User: The target is a stress protein from a Gammaproteobacteria bacterium.

Target sequence: MLKHVVMIKYKPDTSEAHIQRFVQQARDMFGQIPELLEIEVGRDVVEESRSWHVVLLTRFDDAPALRRYQGHPVHEALMVFNGPFVESVAVVDYPLPDYGRAD

Starting nanobody, numbered sequentially along the chain: QVQLVESGGGLVQPGGSLRLSCAASGFSIFEYLVGWYRQAPGKQRELVARFLNEFFTTYADSVKGRFTISGDNAKNTVYLQMNSLKPEDTAVYYCNAKDLGISRDGGDENYWGQGTQVTVSS

Here is the predicted structure of the unmutated complex.
């Protein structure tokens, strides 16, 4: 299984309303994109000088499934909606342990 | 008046490079899903690359590592840098801008350019 983690730093003038709309639309991808097995979307609340603003934690069967998710129209619309407001994006993709016959 | 104009095509030897431009007028191209497509004689039009934003771009498997899509917001233009060109890349290349549409049923609000010819021949 593959874990796909995305962190987003927004431009300084990005409205609270935009960020909340992105968070809600990101959560709403669940159930619309079959490859998306889990999603958690979090907002930073500690607000240190090194803090970014939003994190997405997603899970897929494998890298091909991640690529199909990334090409899904719902995901693409969200990326175009969010892009103008983003200052930086960081991504980490890593394999999850095989728990054998996990139910 | 919405317009997309492709440029930068031409004749090039195998292994050569070309940069295609897709310039938009009448709208901001970066509010749209921008794609480069190509159509060789007798074949169906196929996706080459998509520009969603500066942090996320996608490519057809046949061009990964050779082609790079990018944008220049100041010029309202999206580019396709094509390196290590092969005869199989010979086609008319089309720029497409698709409505962002919260509506995924999309009324087929697609804008297409007229195309630019790329010919890779020794």
């Amino acid at each position: 299984m593959l874990k796909h983690v995305v962190m987003i730093k927004y431009k300084p003038d990005t409205s609270e309303a935009h960020i909340q709309r992105f968070v809600q639309q990101a959560r709403d991808m669940f159930g619309q994109i079959p490859e998306l097995l889990e999603i958690e979307v979090g907002r930073d609340v500690v607000e240190e000088s090194r803090s970014w603003h939003v994190v997405l934690l997603t899970r897929f069967d494998d890298a091909p499934a991640l690529r199909r998710y990334q090409g899904h129209p719902v995901h693409e619309a969200l990326m175009v909606f969010n892009g103008p407001f983003v200052e930086s994006v960081a991504v980490v993709d890593y394999p999850l342990p095989d728990y054998g016959r996990a139910d | 008046q919405v317009q997309l104009v492709e440029s930068g095509g031409g004749l090039v030897q195998p292994g050569g490079s070309l940069r295609l431009s897709c310039a938009a007028s009448g709208f901001s191209i970066f509010e749209y899903l921008v794609g480069w497509y190509r159509q060789a004689p007798g074949k169906q039009r196929e996706l080459v690359a998509r520009f969603l934003n500066e942090f996320f771009t996608t490519y057809a498997d046949s061009v990964k590592g050779r082609f790079t899509i990018s944008g220049d917001n100041a010029k309202n233009t999206v580019y396709l840098q094509m390196n290590s060109l092969k005869p199989e890349d010979t086609a008319v290349y089309y720029c497409n801008a698709k409505d962002l549409g919260i509506s995924r049923d999309g009324g087929d609000e697609n804008y297409w350019g007229q195309g630019t010819q790329v010919t890779v021949s020794s």

All structures and binding effects here come from computation, not measurement.

Rate the binder changes L33I+F55T as positive, negative, or null for affinity.

Advisor: Negative, by prediction, so the starting design stays. These changes sit in CDR1 and CDR2, respectively. Neither design can be placed reliably on the target, so contacts cannot explain the drop.

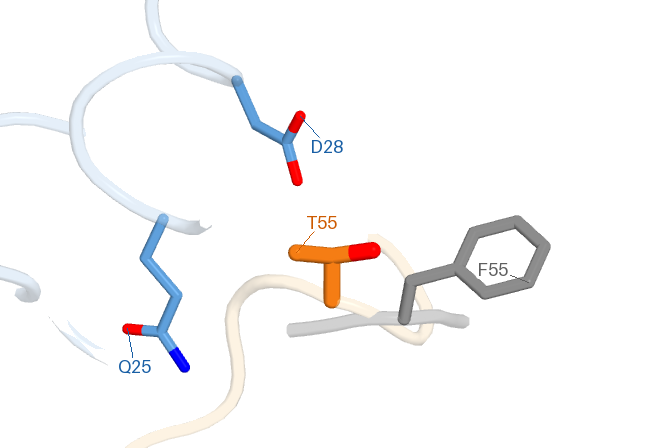
F55T near target Q25 and D28, with the old binder overlaid on the new pose (old side chain gray, new orange, target blue). The close-ups each come from a single predicted structure, whose polar contacts are dashed; only those that persist from model to model count as bonds in the text.

User: Can you tell me whether N53Y improves or worsens binding to the target?

Advisor: It is predicted to worsen it. This CDR2 change replaces a small amide with an aromatic ring, but the binding mode remains uncertain, as does the cause.

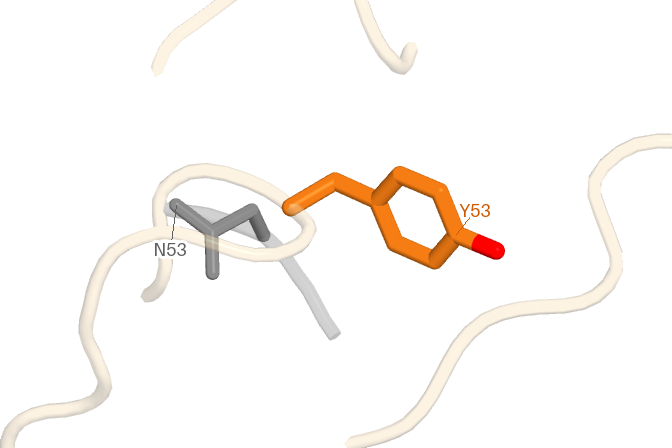
N53Y, with the old binder overlaid on the new pose.

User: Is E31R an improvement over the best design so far?

Advisor: Yes, a predicted improvement, and it is kept. With this CDR1 charge reversal, the binder settles into a defined pose. R31 only grazes target V80, so removing an unfavorable negative charge may matter more than direct contact.

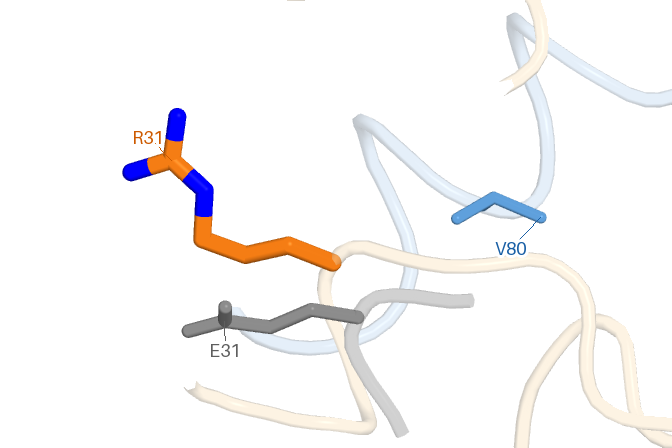
E31R beside target V80.

User: Rate L52Y+N53L as positive, negative, or null for affinity.

Advisor: Strongly negative, as modelled. In CDR2, L52 rests against target E76, M79 and V80, while N53 meets target G83 and hydrogen-bonds to the M79 backbone. The variant has no reliable placement. Tyrosine may crowd the helix, and leucine's side chain cannot hydrogen-bond; either could be responsible.

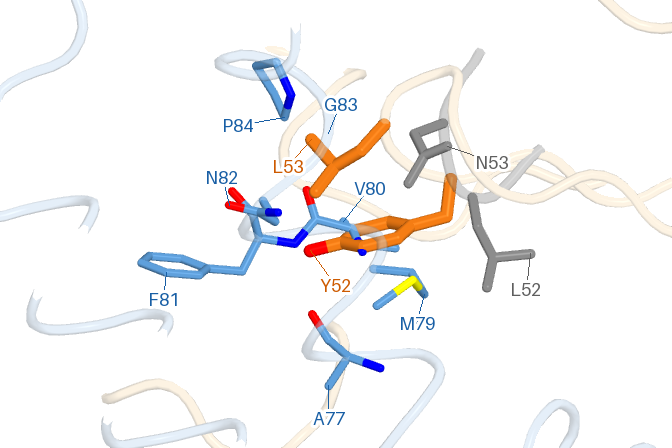
L52Y+N53L overlaid on the earlier pose, near target M79, V80 and G83.

User: Does S103G improve or worsen binding?

Advisor: It is predicted to worsen it greatly. S103, in CDR3, has no lasting target contact, yet glycine leaves the pose uncertain. The contacts do not explain this.

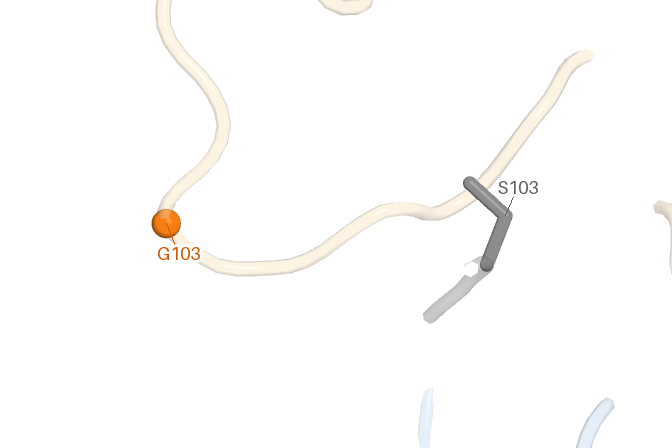
S103G overlaid on the earlier pose.

User: Is L33A+R50K an improvement over the best design so far?

Advisor: Yes, a computed improvement, and both changes join E31R. In CDR2, K50 preserves arginine's salt bridge to target E76 and also packs against that residue. In CDR1, L33 skims target E76 and V80, whereas A33 skims only V80. A smaller neighbor may help lysine fit, but neither change is tested alone.

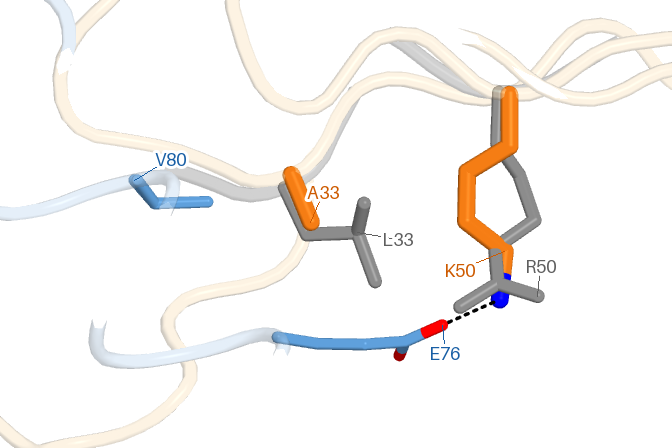
L33A+R50K with target E76 and V80.

User: How would you rate R31F+I102M for affinity?

Advisor: Strongly negative in the prediction, with no dependable pose. R31 only brushes target V80, but I102 in CDR3 nestles among target Q25, A77, L78 and F81 and makes a backbone hydrogen bond to R21. Flexible methionine may fit that patch poorly, or losing R31's charge may hurt.

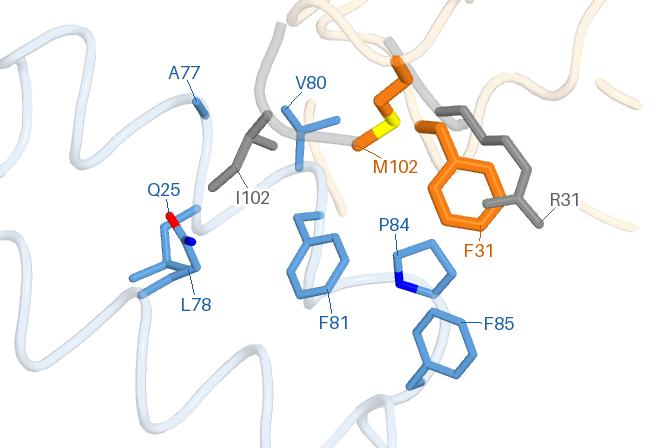
R31F+I102M overlaid on the earlier pose, near target Q25, A77, L78, V80 and F81.

User: Can you tell me whether Y32W+F55V improves or worsens binding?

Advisor: It is expected to worsen it sharply. Y32 in CDR1 lightly touches target V80, while F55 lies across target V86, E87, S88 and V89, mostly a strand. The variant loses its defined placement. Valine may be too small to cover that stretch, though tryptophan's bulk could also interfere.

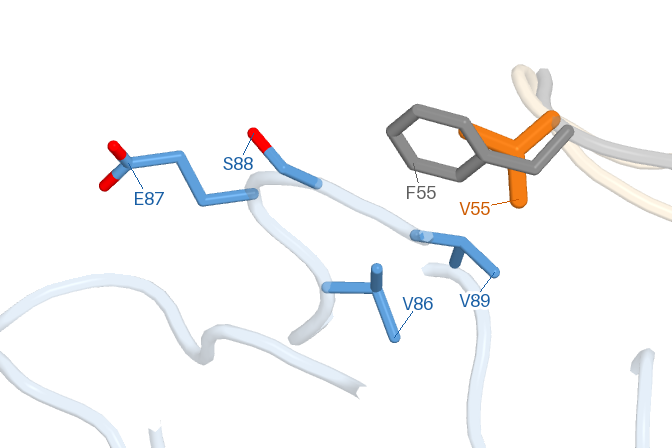
F55V with target V86, E87, S88 and V89.

User: Is K50R+I102L an improvement over the best design so far?

Advisor: No, it is a predicted step backward. R50 retains the salt bridge to target E76 but loses lysine's packing. L102 keeps the backbone hydrogen bond to target R21 and contact with A77 and F81, but gives up Q25 and L78. Either loss of packing could account for it.

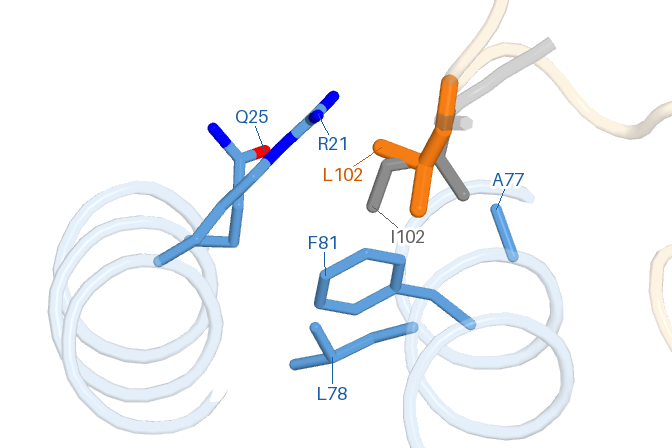
I102L with target R21, Q25, A77, L78 and F81.

User: Rate A33Y as positive, negative, or null for affinity.

Advisor: Negative, by a large computed margin. A33 just reaches target V80, and with tyrosine the pose becomes unreliable. Since both leucine and alanine permit a defined pose, the ring is probably too bulky here.

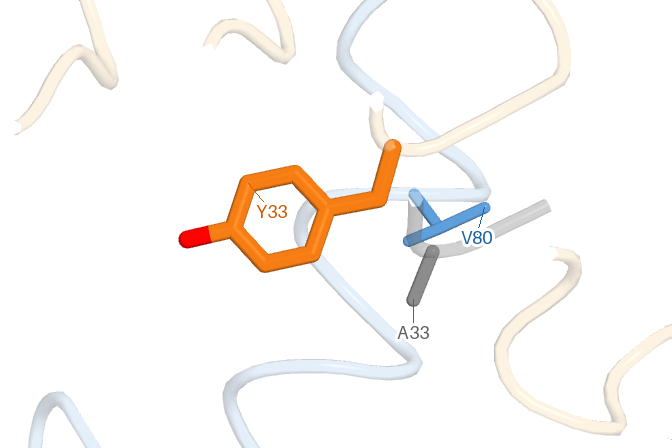
A33Y beside target V80.

User: Does Y32E+F56W improve or worsen binding?

Advisor: It worsens modelled binding greatly, leaving no clear pose. F56 in CDR2 fits against target Q70, H75 and M79, where tryptophan may be oversized. Y32 hardly touches target V80, but glutamate adds negative charge to CDR1, where E31R's removal of one may have helped.

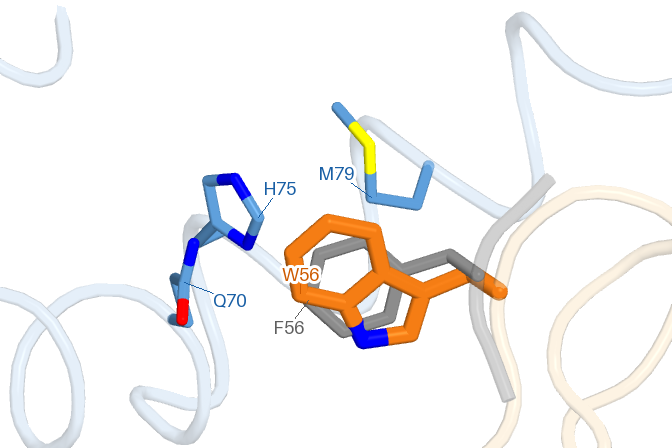
F56W with target Q70, H75 and M79.

User: Is L100Q+I102T an improvement over the best design so far?

Advisor: No, it is predicted to be a large step backward. In CDR3, L100 leans on target E76 and A77, and I102 covers the patch around target L78 and F81. The variant cannot be placed with confidence, plausibly because more polar side chains are costlier to bury there.

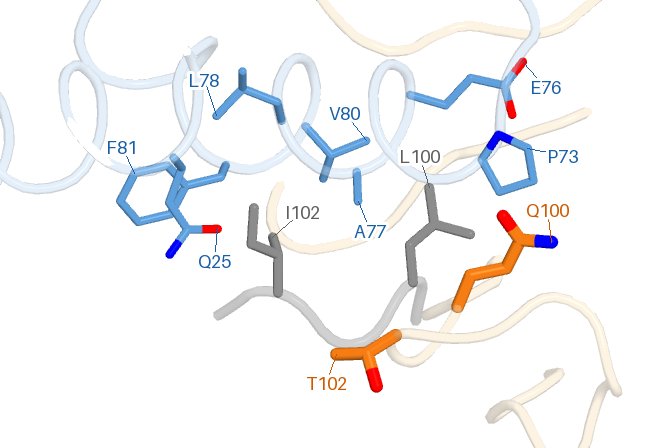
L100Q+I102T overlaid on the earlier pose, near target E76, A77, L78 and F81.

User: How would you rate K50G+F55L for affinity?

Advisor: Strongly negative, as computed, and the pose is unresolved. Glycine cannot form K50's salt bridge to target E76, and leucine lacks the flat ring F55 lays along target V86 to V89. Their effects cannot be separated.

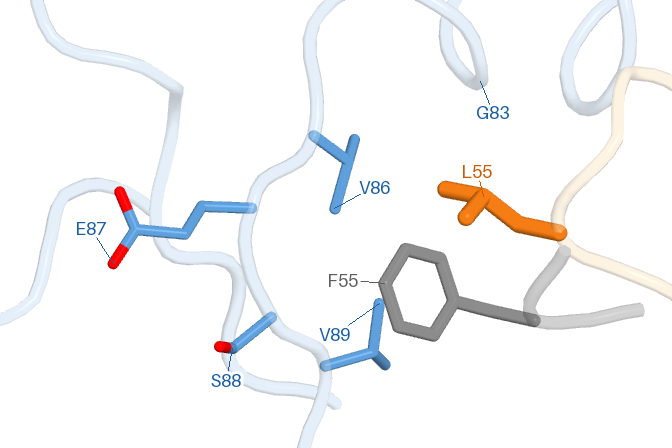
F55L overlaid on the earlier pose, near target G83 and V86 to V89.

User: Can you tell me whether L52N+L100F improves or worsens binding?

Advisor: It is predicted to make it much worse. L52 covers target E76, M79 and V80, and L100 covers target E76 and A77; the variant has no trustworthy pose. Asparagine may be too polar for this helix face, or phenylalanine too large.

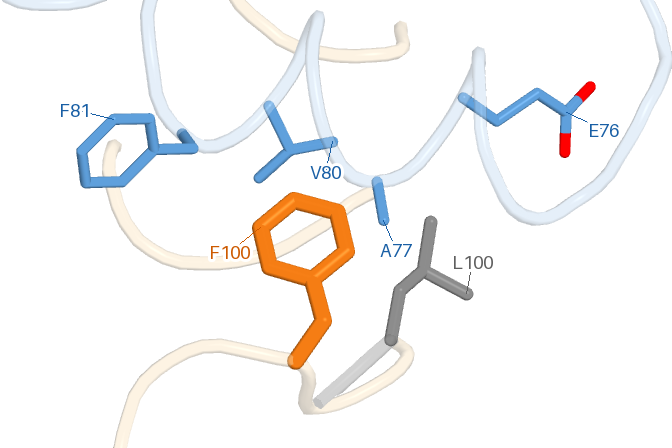
L100F overlaid on the earlier pose, near target E76, A77, V80 and F81.

User: Is Y32F+S103G an improvement over the best design so far?

Advisor: Yes, a modelled improvement, and both changes are kept. F32 grazes target V80, as tyrosine does. S103 by now brushes target F81, whereas G103 makes a backbone hydrogen bond to target Q25, perhaps through glycine's greater backbone freedom. S103G alone fares much worse in the earlier design, so its effect seems to depend on Y32F, L33A+R50K, or both.

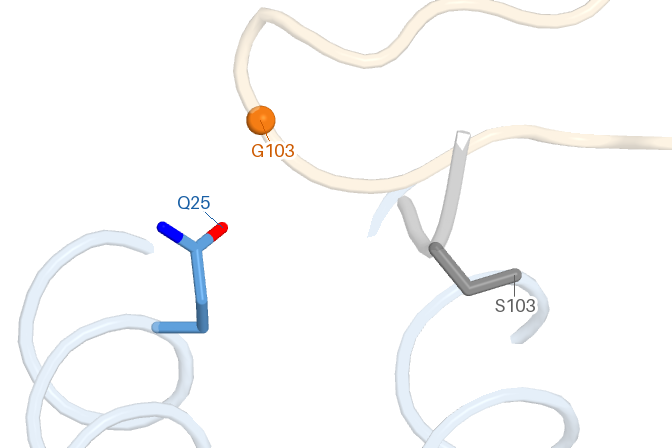
S103G near target Q25, with the old binder overlaid on the new pose.

User: Rate K50L+F55R as positive, negative, or null for affinity.

Advisor: Strongly negative, by prediction, with no settled pose. Leucine removes the charge paired with target E76, while arginine replaces the ring on target V86 to V89 with a flexible, charged chain. Either loss could be decisive.

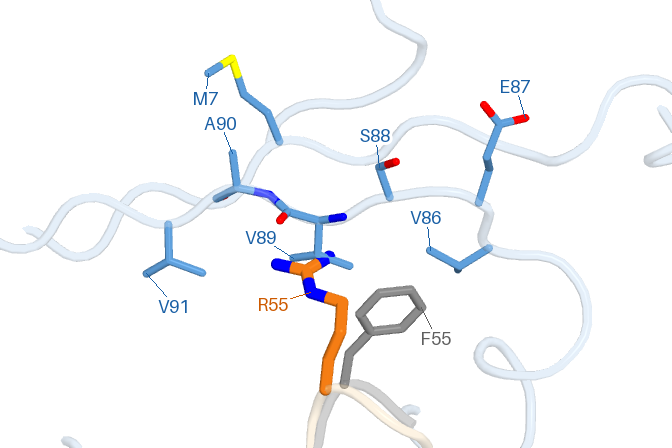
F55R overlaid on the earlier pose, near target M7 and V86 to V91.

User: Does I102L+G106L improve or worsen binding?

Advisor: It improves predicted binding, and both changes are kept. In the best design so far, I102 contacts target Q25 and F81; L102 also packs against target R21 and L78. Neither glycine nor leucine at CDR3 position 106 makes steady contact. The broader packing may explain the gain, but an indirect effect of G106L is possible. Since K50R+I102L fares worse, leucine is no automatic upgrade.

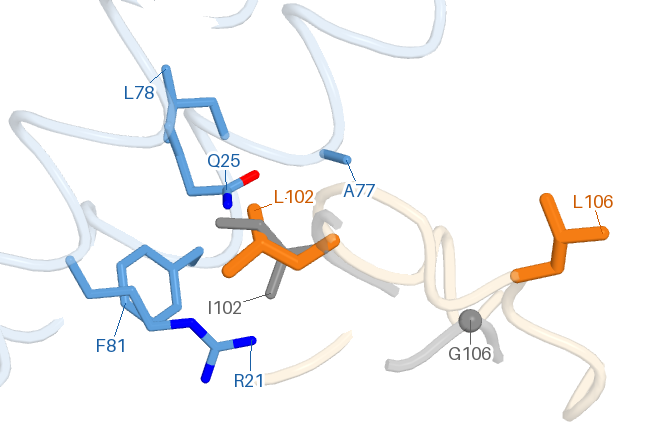
I102L+G106L with target R21, Q25, A77, L78 and F81.

User: Which design is best overall, and what does this target want from a binder?

Advisor: The best carries E31R+Y32F+L33A+R50K+I102L+S103G+G106L. It is predicted to bind far better than the start, with a confidently modelled interface.

Its sequence: QVQLVESGGGLVQPGGSLRLSCAASGFSIFRFAVGWYRQAPGKQRELVAKFLNEFFTTYADSVKGRFTISGDNAKNTVYLQMNSLKPEDTAVYYCNAKDLGLGRDLGDENYWGQGTQVTVSS

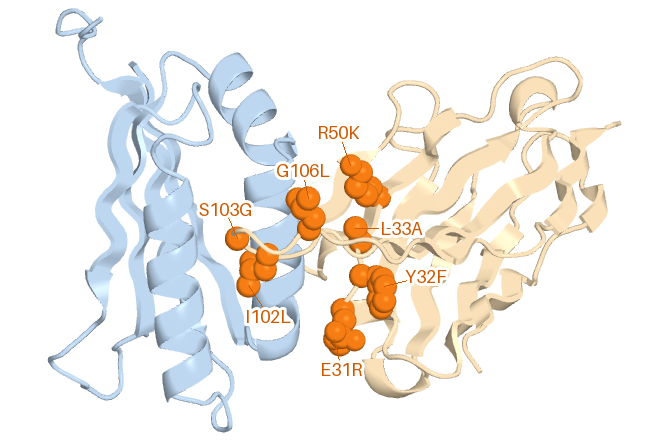
The final complex, with the target pale blue, the binder pale orange and side chains that differ from the start as orange spheres.

The predictions favor an interface carried by CDR2 and CDR3. In CDR2, they favor a positive charge at 50, here lysine, for target E76; leucine at 52 against target M79 and V80; and asparagine at 53 to hydrogen-bond with the target M79 backbone. Phenylalanine suits both 55, along target V86 to V89, and 56, against target Q70, H75 and M79.

In CDR3, they favor branched, nonpolar side chains: leucine at 100 on target E76 and A77, and leucine or isoleucine at 102, depending on context, near target L78 and F81. Glycine at 103 can bond through the backbone to target Q25, but does not suit every background. CDR1 makes little contact, yet arginine is preferred to glutamate at 31.

The predictions argue most directly against tyrosine at binder positions 33 and 53. Less firmly, because the evidence comes from paired changes, they disfavor removing the charge at 50, replacing F55 or F56, and putting polar residues at 52, 100 or 102.